Nanobody design against a bacterial TfoX N-terminal domain-containing protein

Target, the TfoX N-terminal domain-containing protein: MSSDPGFLEYVLDQLAMGPELEHKRLFGEYGLWLDGRIVALVCDDQLLVKPTDAGRELLGGAPPEVPPYPEARGWLLVEDLDDGEALRRLLRGTAAALPVAKGRKTRR

Starting nanobody, numbered sequentially along the chain: QVQLVESGGALVQPGGSLRLSCAASGFTSSIYRIRWYRQAPGKEREWVAGINKASSYTSYEDSVKGRFTISRDDARNTVYLQMNSLKPEDTAVYYCAAKTREQLRYYNGPDYWGQGTQVTVSS

Computed backbone of the complex, before any changes:
């Protein structure tokens, strides 16, 4: 049985980004995508943001870094989940710092 | 020494209330979260409730939702479980478990566990 997504629901409610932020179950955890890029994992009552220098700066320079699976490098733990604007800035800043997918072009 | 000490377990009649305490001491790394678990005779230990220390997020197993409330007193380094409308099915040894920020650095870093406190709900 898939686990009750109560923590996931809390995170999504705090983010309030609607369909812009996609989520999918990944084995025993959830992935969050923004503009086709994975920006975070949600597991075990933890929001883990893909590490970037921008994310570290937005979180105040020294967030705990937590490996989300065996042998992974640490991802950035977000401890304060009660500030939706800060969470949105963090996820958007993370997406902006990640490479654009090969073969895709964004035009405005 | 690092310790978690549960207290408040007692014999109580159905419909009664108890408040359990989980007092933490000796931790050099800050606690990230505390969870309550319980184990009834002959059963596996099960999760009951959890609290993250840096946010307002709290969580409960479905069978206790609306009856149990987890809360914290950071000045006393203590977490509480207020248990109302107790039922015979709530009879168990209740344990608290803490995960520190240092333990988060390791994949599946182990929790610290208390020794448990007995709750018995019986006529």
């Amino acid at each position: 049985m898939s686990s009750d997504p109560g923590f996931l629901e809390y995170v999504l409610d705090q983010l309030a980004m609607g369909p812009e932020l996609e989520h999918k179950r990944l084995f025993g955890e959830y992935g969050l995508w923004l503009d086709g890029r994975i920006v975070a994992l949600v597991c075990d009552d933890q929001l883990l943001v893909k590490p970037t220098d921008a994310g570290r700066e937005l979180l105040g320079g020294a967030p705990p870094e937590v490996p989300p699976y065996p042998e992974a490098r640490g991802w950035l733990l977000v401890e304060d989940l009660d500030d939706g604007e800060a969470l949105r800035r963090l996820l958007r800043g993370t997406a902006a710092a990640l490479p654009v997918a090969k073969g895709r072009k964004t035009r405005r | 020494q690092v310790q978690l000490v549960e207290s408040g377990g007692a014999l109580v009649q159905p419909g009664g209330s108890l408040r359990l305490s989980c007092a933490a001491s000796g931790f050099t790394s800050s606690i990230y979260r505390i969870r309550w678990y319980r184990q009834a005779p002959g059963k596996e230990r099960e999760w009951v409730a959890g609290i993250n220390k840096a946010s307002s997020y709290t969580s409960y197993e479905d069978s206790v939702k609306g009856r149990f409330t987890i809360s914290r007193d950071d000045a006393r380094n203590t977490v509480y479980l207020q248990m109302n409308s107790l039922k015979p099915e709530d009879t168990a040894v209740y344990y608290c478990a803490a995960k520190t920020r240092e333990q988060l650095r390791y994949y599946n870093g182990p929790d610290y566990w208390g020794q448990g406190t007995q709750v018995t709900v019986s006529s």

Nothing here has been measured; all structures and outcomes come from a structure prediction model.

1. The first change is A54→K in the binder's CDR2, where alanine rests against target E79. The predicted effect is positive, and this variant becomes the incumbent. Lysine still lies against E79, and binder S55 gains a contact with target L81. No salt bridge appears, but a longer, positive side chain probably suits this acidic stretch of the target.

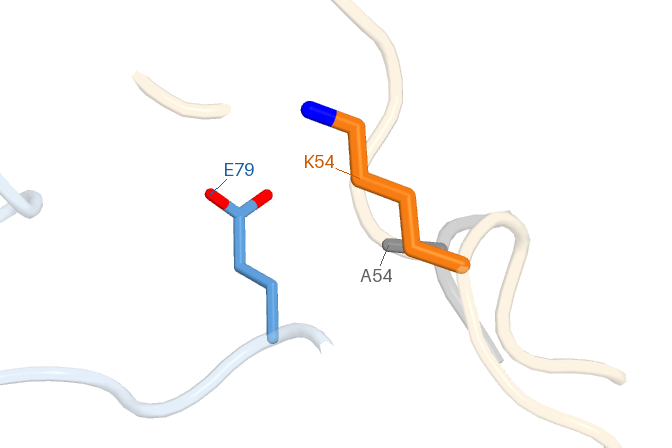
A54→K beside target E79, with the old side chain in gray, the new one in orange and the target in blue. Throughout, dashed lines are the polar contacts of just the one model drawn; the text counts only contacts that most of the models share.

2. N52→R replaces a CDR2 asparagine that only grazes target F7, D45 and L81. Computed binding goes up, so R52 is carried forward. Arginine settles against all three residues and hydrogen-bonds to the D45 backbone. Binder S55 also gains a hydrogen bond to target D82, and binder S56 one to target Y10. The likely benefit is reach, since arginine fills space that asparagine leaves open.

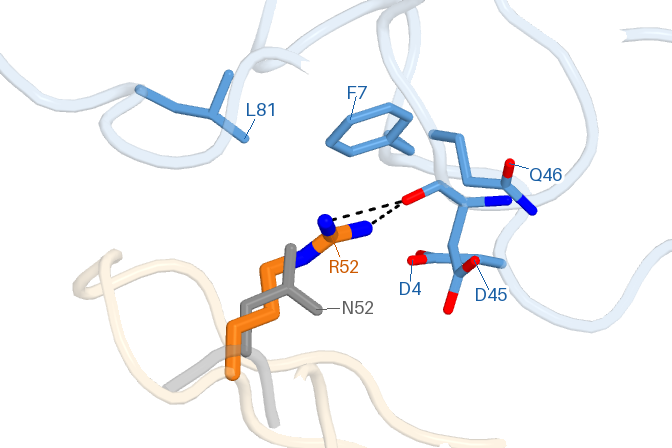
N52→R among target D4, F7, D45, Q46 and L81.

3. K53→F alters a CDR2 lysine with no lasting contact to the target. The variant ranks worse, and K53 stays. Phenylalanine finds no partner either, but other contacts shift. Binder Y32 loses its hydrogen bond to the target D45 backbone, binder R52 leaves target L81, and binder R33 switches from target D45 to D44. The cost may therefore be indirect, through the way the loop sits.

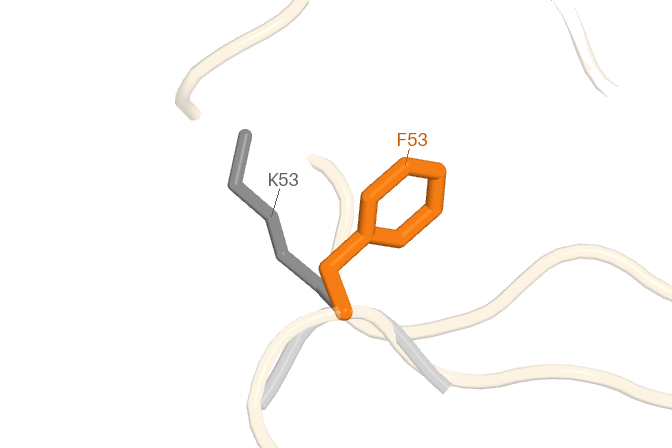
K53→F, with no target residue near enough to draw.

4. In CDR3, Y107→K replaces a tyrosine lying along the target loop of P67, P68, Y69 and P70. Computed binding is about level, and the incumbent keeps Y107. Lysine makes no consistent contact, binder R35 loses its salt bridge to target D44, and binder R52 loses touch with target L81. Aromatic rings often pack well on prolines, but this contact appears dispensable.

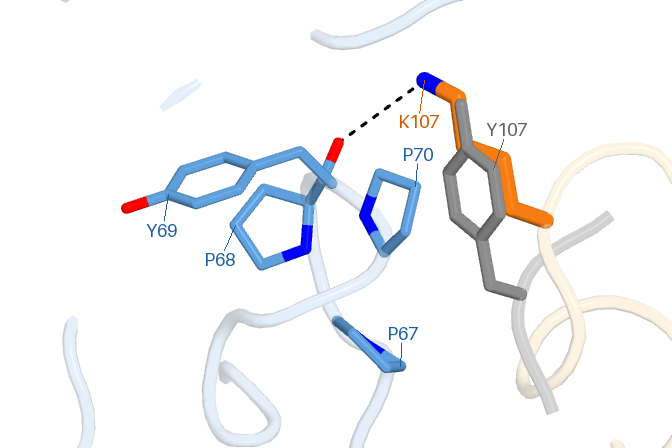
Y107→K next to target P67, P68, Y69 and P70.

5. S59→K lengthens a CDR2 serine that just brushes target D4. The predicted effect is negative, so the change is dropped. Lysine reaches D4 and forms a salt bridge with target D45. However, binder Y32 and R33 lose their bonds to D45, and binder R35 loses its bridge to target D44. A long side chain here may crowd an acidic patch that already has partners.

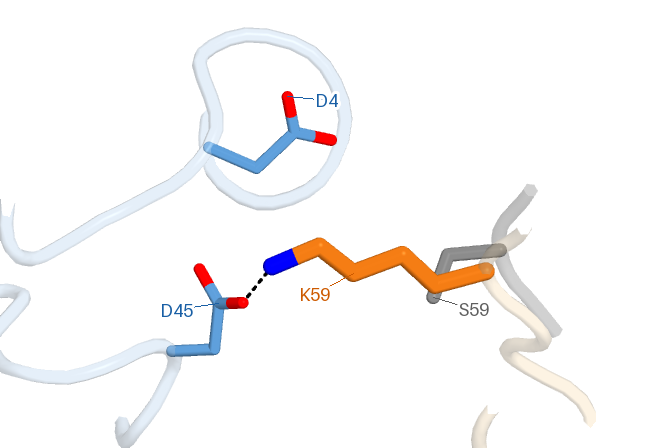
S59→K with target D4 and D45.

6. Y32→W enlarges a CDR1 ring that sits on target Q46, L77 and E79 and hydrogen-bonds to the target D45 backbone. Computed binding goes down, and Y32 remains. Tryptophan keeps the three packing partners but lacks the hydrogen bond. Binder R33 also loses its bridge to D45, and binder R52 no longer packs against target D45 or L81. The bulkier ring plausibly unsettles the fit of its neighbors.

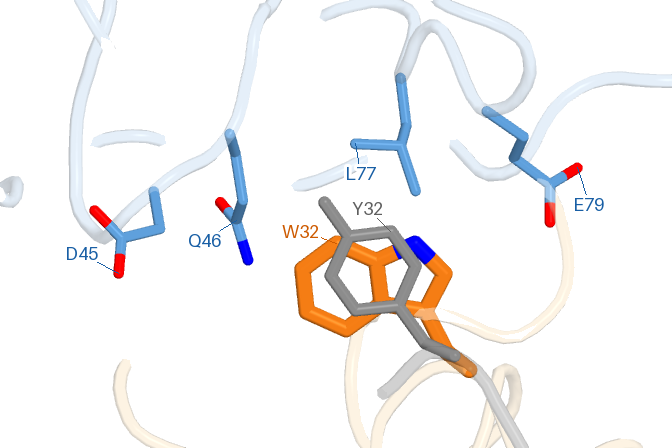
Y32→W against target D45, Q46, L77 and E79.

7. Y107→I puts a branched aliphatic residue in place of the CDR3 tyrosine covering target P67 through P70. This ranks worse and is not kept. Isoleucine touches only target Y69 and P70, while binder R33, R35 and R52 lose contacts with target D45, D44 and L81, respectively. Reduced packing on the loop cannot be the whole reason, because lysine gives up more of it without penalty. The contacts leave the difference largely unexplained.

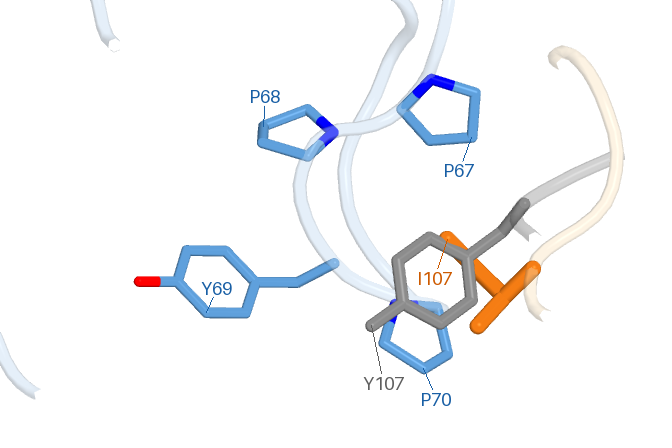
Y107→I alongside target P67, P68, Y69 and P70.

8. S59→Y places a ring at the CDR2 position where serine skims target D4. Computed binding goes down, leaving S59 in place. Tyrosine lies against target D4 and D45 and hydrogen-bonds to the latter, while binder S55 loses its contact with target L81. Lysine and tyrosine both add contacts here and both rank worse, which suggests that a small residue fits better.

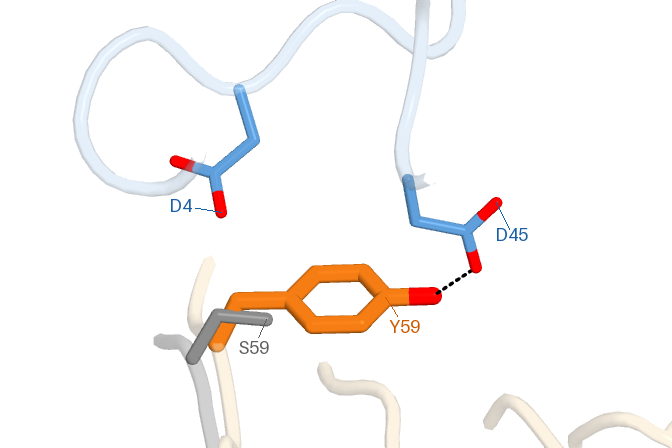
S59→Y near target D4 and D45.

9. This trial combines R35→L, S55→K, Y57→I and Y107→M. In CDR1, R35 forms salt bridges with target D44 and D45. In CDR2, S55 touches target L81 and hydrogen-bonds to D82, while Y57 covers target G6, F7 and Y10 and hydrogen-bonds to D4 and the F7 backbone. In CDR3, Y107 lies on target P67 through P70. The predicted effect is strongly negative, and the incumbent stands. The model cannot place this variant reliably, so there are no new contacts to read. Removing several anchors at once is the likely cause, though no single change can be blamed.

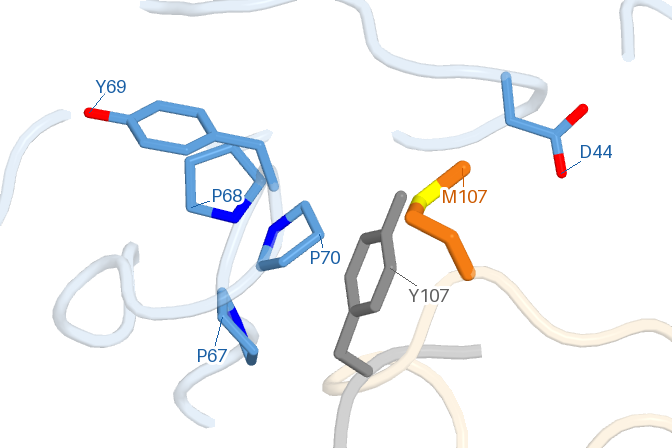
Y107→M with target D44 and P67 through P70, the variant being overlaid on the earlier design's pose.

10. Y32→F, R52→Y, R101→V and R105→K come together. Binder Y32 rests on target Q46, L77 and E79, binder R52 rests on target F7, D45 and L81, and both hydrogen-bond to the D45 backbone. In CDR3, R101 touches target P64 and forms a salt bridge with E79, while R105 only grazes target E65 and P67. The combination ranks better and becomes the incumbent. F32 keeps its packing without the hydrogen bond, Y52 lies on F7 and bonds to the D45 backbone, and V101 and K105 both touch P64. Binder K54 now forms the bridge to E79, and binder R33 moves from target D45 to D44. Binder R35 loses its bridge to D44, and binder S56 its bond to target Y10. Aromatic packing on F7 and the handover of E79 may help, but the credit belongs to the set.

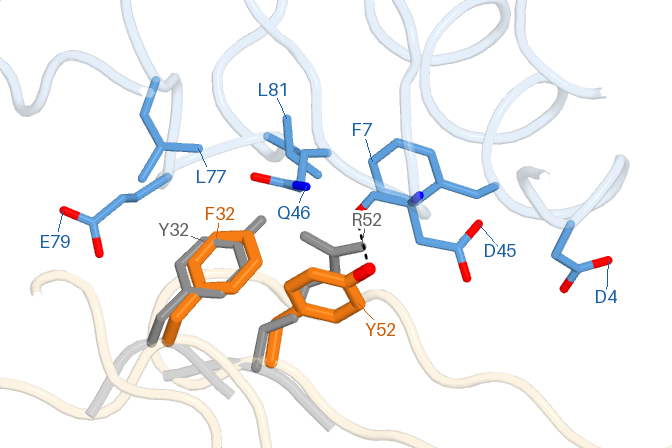
Y32→F and R52→Y amid target D4, F7, D45, Q46, L77, E79 and L81.

11. T58→I changes a CDR2 threonine that has no regular target partner. The predicted effect is roughly neutral, and T58 is retained. Isoleucine does not engage the target either, so its extra hydrophobic surface presumably has nothing to cover.

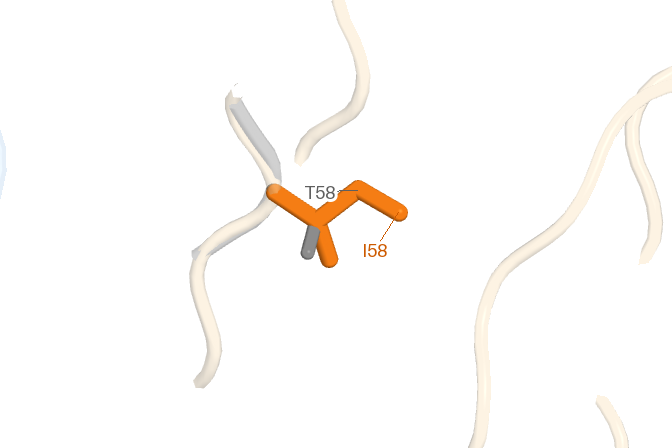
T58→I, with no target residue within drawing range.

12. F32→Y returns the hydroxyl to the CDR1 ring resting on target Q46, L77 and E79. The variant ranks about the same, so F32 stays. Tyrosine keeps that packing and regains the hydrogen bond to the target D45 backbone. The bond seems to add little, perhaps because it only repays the cost of taking the hydroxyl out of water. This also points to bulk as the trouble with tryptophan.

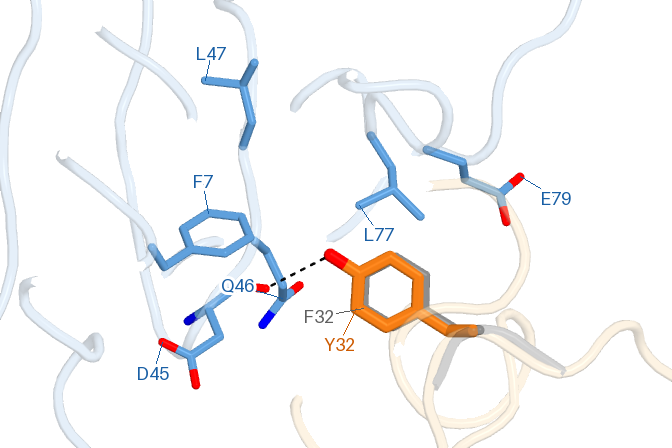
F32→Y with target F7, D45, Q46, L47, L77 and E79.

13. Y107→W widens the CDR3 ring that now touches target M1, P68, Y69 and P70. Computed binding hardly moves, and the change is not adopted. Tryptophan contacts only Y69 and P70. Despite its size it reaches fewer residues, so the added ring surface apparently goes unused.

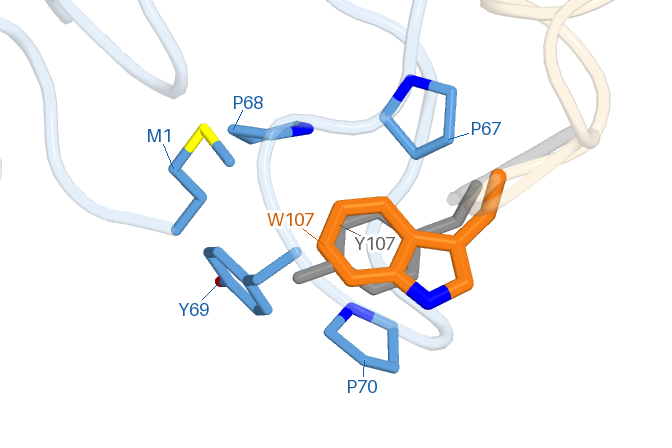
Y107→W beside target M1 and P67 through P70.

14. S56→L replaces a CDR2 serine that hydrogen-bonds to target D82 through both its backbone and its side chain. The ranking is essentially unchanged, and S56 remains. Leucine keeps the backbone bond and leans against D82, while binder Y57 loses its hydrogen bond to target D4. The new packing may offset the lost bonds, or the backbone bond may be the one that matters.

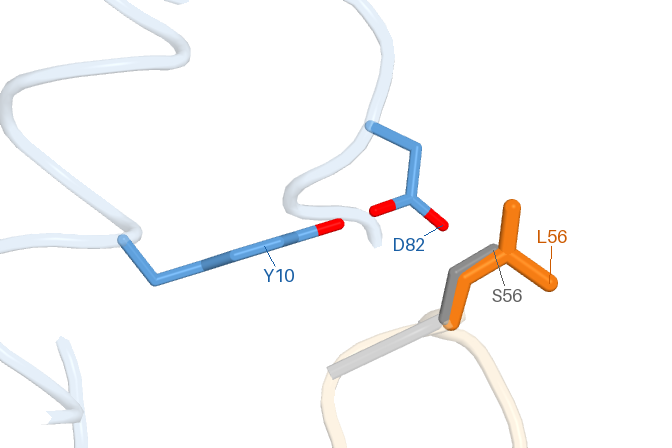
S56→L near target Y10 and D82.

15. The changes here are Y52→Q, K54→S, T100→D and V101→R. In CDR2, Y52 lies on target F7 and bonds to the D45 backbone, and K54 pairs with target E79. In CDR3, T100 has no stable contact and V101 touches target P64. Computed binding goes down sharply, and none of the changes is kept. Q52 holds the backbone bond but loses F7, S54 touches E79 while R101 takes over the salt bridge, and D100 finds no partner. Binder Y106 gains contacts with target P67 and Y69, and binder R35 regains target D44, but binder S55, K105 and Y107 lose contacts with target D82, P64 and Y69, respectively. Plausible costs are the missing ring at 52, the missing lysine at 54 and a negative charge added against an acidic target, though this trial cannot separate them.

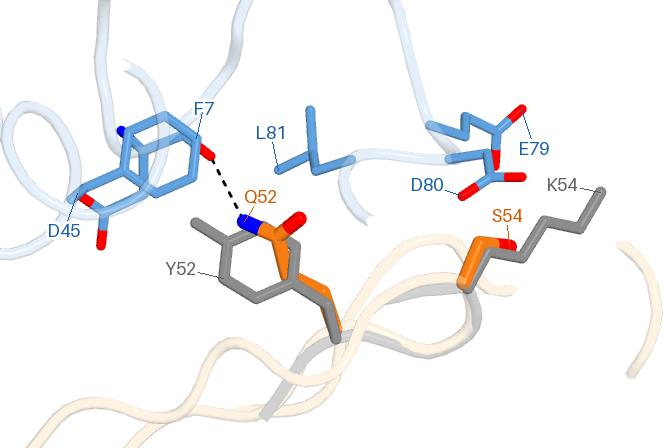
K54→S and Y52→Q with target F7, D45, E79, D80 and L81.

16. Y52→F in CDR2 is combined with V101→T, L104→I and Y107→R in CDR3. Beforehand, Y52 engages target F7 and the D45 backbone, V101 touches target P64, L104 sits on target V66 and L77, and Y107 covers target M1 and P68 through P70. The predicted effect is negative, so the incumbent holds. F52 lies against F7 and D45 without a hydrogen bond, and T101 keeps P64. I104 touches target Q46 and V66, and R107 only target P67. Binder R33 loses both of its bonds to target D44, and binder K105 leaves P64. A looser hold on the D44–D45 loop may be responsible, but it cannot be traced to one change.

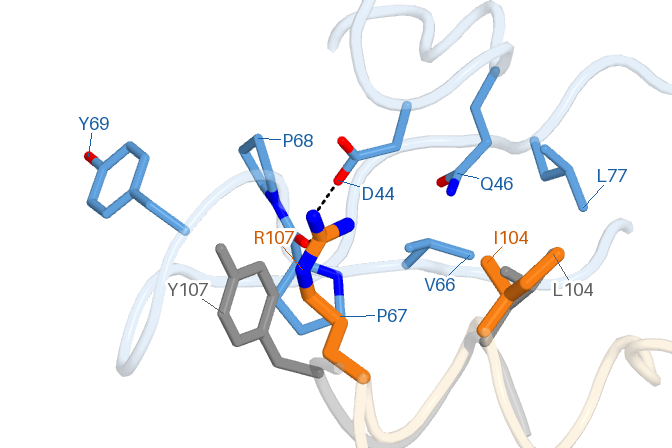
Y107→R and L104→I among target D44, Q46, V66, P67, P68, Y69 and L77.

17. K105→R restores the original CDR3 residue at a position where lysine touches target P64. It ranks about level with the incumbent, which keeps K105. Arginine makes the same contact, suggesting that either long, basic side chain will serve.

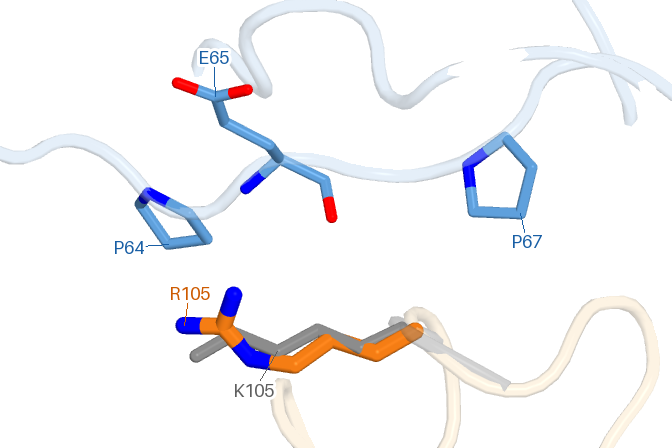
K105→R beside target P64, E65 and P67.

The best design overall is the one from trial 10. It differs from the start by Y32→F, N52→Y, A54→K, R101→V and R105→K, ranks far better, and has a confidently predicted interface.

Final sequence: QVQLVESGGALVQPGGSLRLSCAASGFTSSIFRIRWYRQAPGKEREWVAGIYKKSSYTSYEDSVKGRFTISRDDARNTVYLQMNSLKPEDTAVYYCAAKTVEQLKYYNGPDYWGQGTQVTVSS

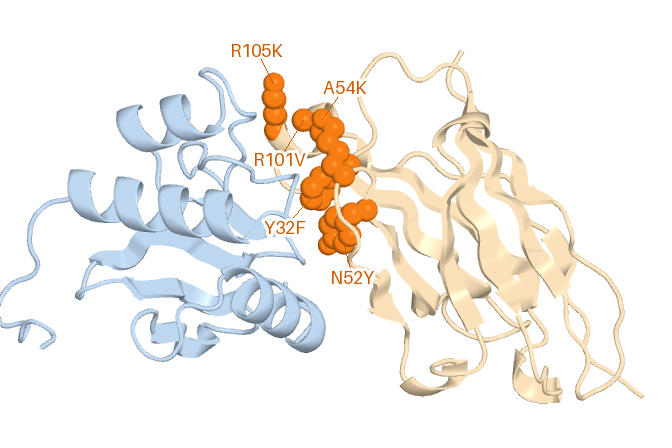
The whole final complex, with the target in pale blue, the binder in pale orange and the side chains that differ from the start as orange spheres.

The predictions favor a binder that meets this target's acidic loops with well-placed positive charges and covers the nearby nonpolar surface with moderately sized rings. Binder R33, R35 and K54 pair with target D44, D45 and E79, respectively, and of these only K54 has support from a single change. Binder position 32 does equally well with phenylalanine or tyrosine over target Q46, L77 and E79. Position 52 does best with a side chain that both reaches target F7 and hydrogen-bonds to the D45 backbone, as arginine and tyrosine do.

Around that core, the modelled interface has aromatic binder Y57 on the target helix at G6, F7 and Y10, and binder S55 and S56 hydrogen-bonding to target D82, with leucine tolerated at 56. In CDR3, nonpolar V101 and L104 cover target P64, V66 and L77. Binder position 105 accepts lysine or arginine, and 107 accepts tyrosine, tryptophan or lysine.

The predictions argue against tryptophan at binder position 32, phenylalanine at 53, large side chains at 59, isoleucine at 107, and replacing several anchoring residues at once. They favor an added salt bridge or hydrogen bond only as part of a good overall fit, since a new bond can come with unchanged or even lower computed binding.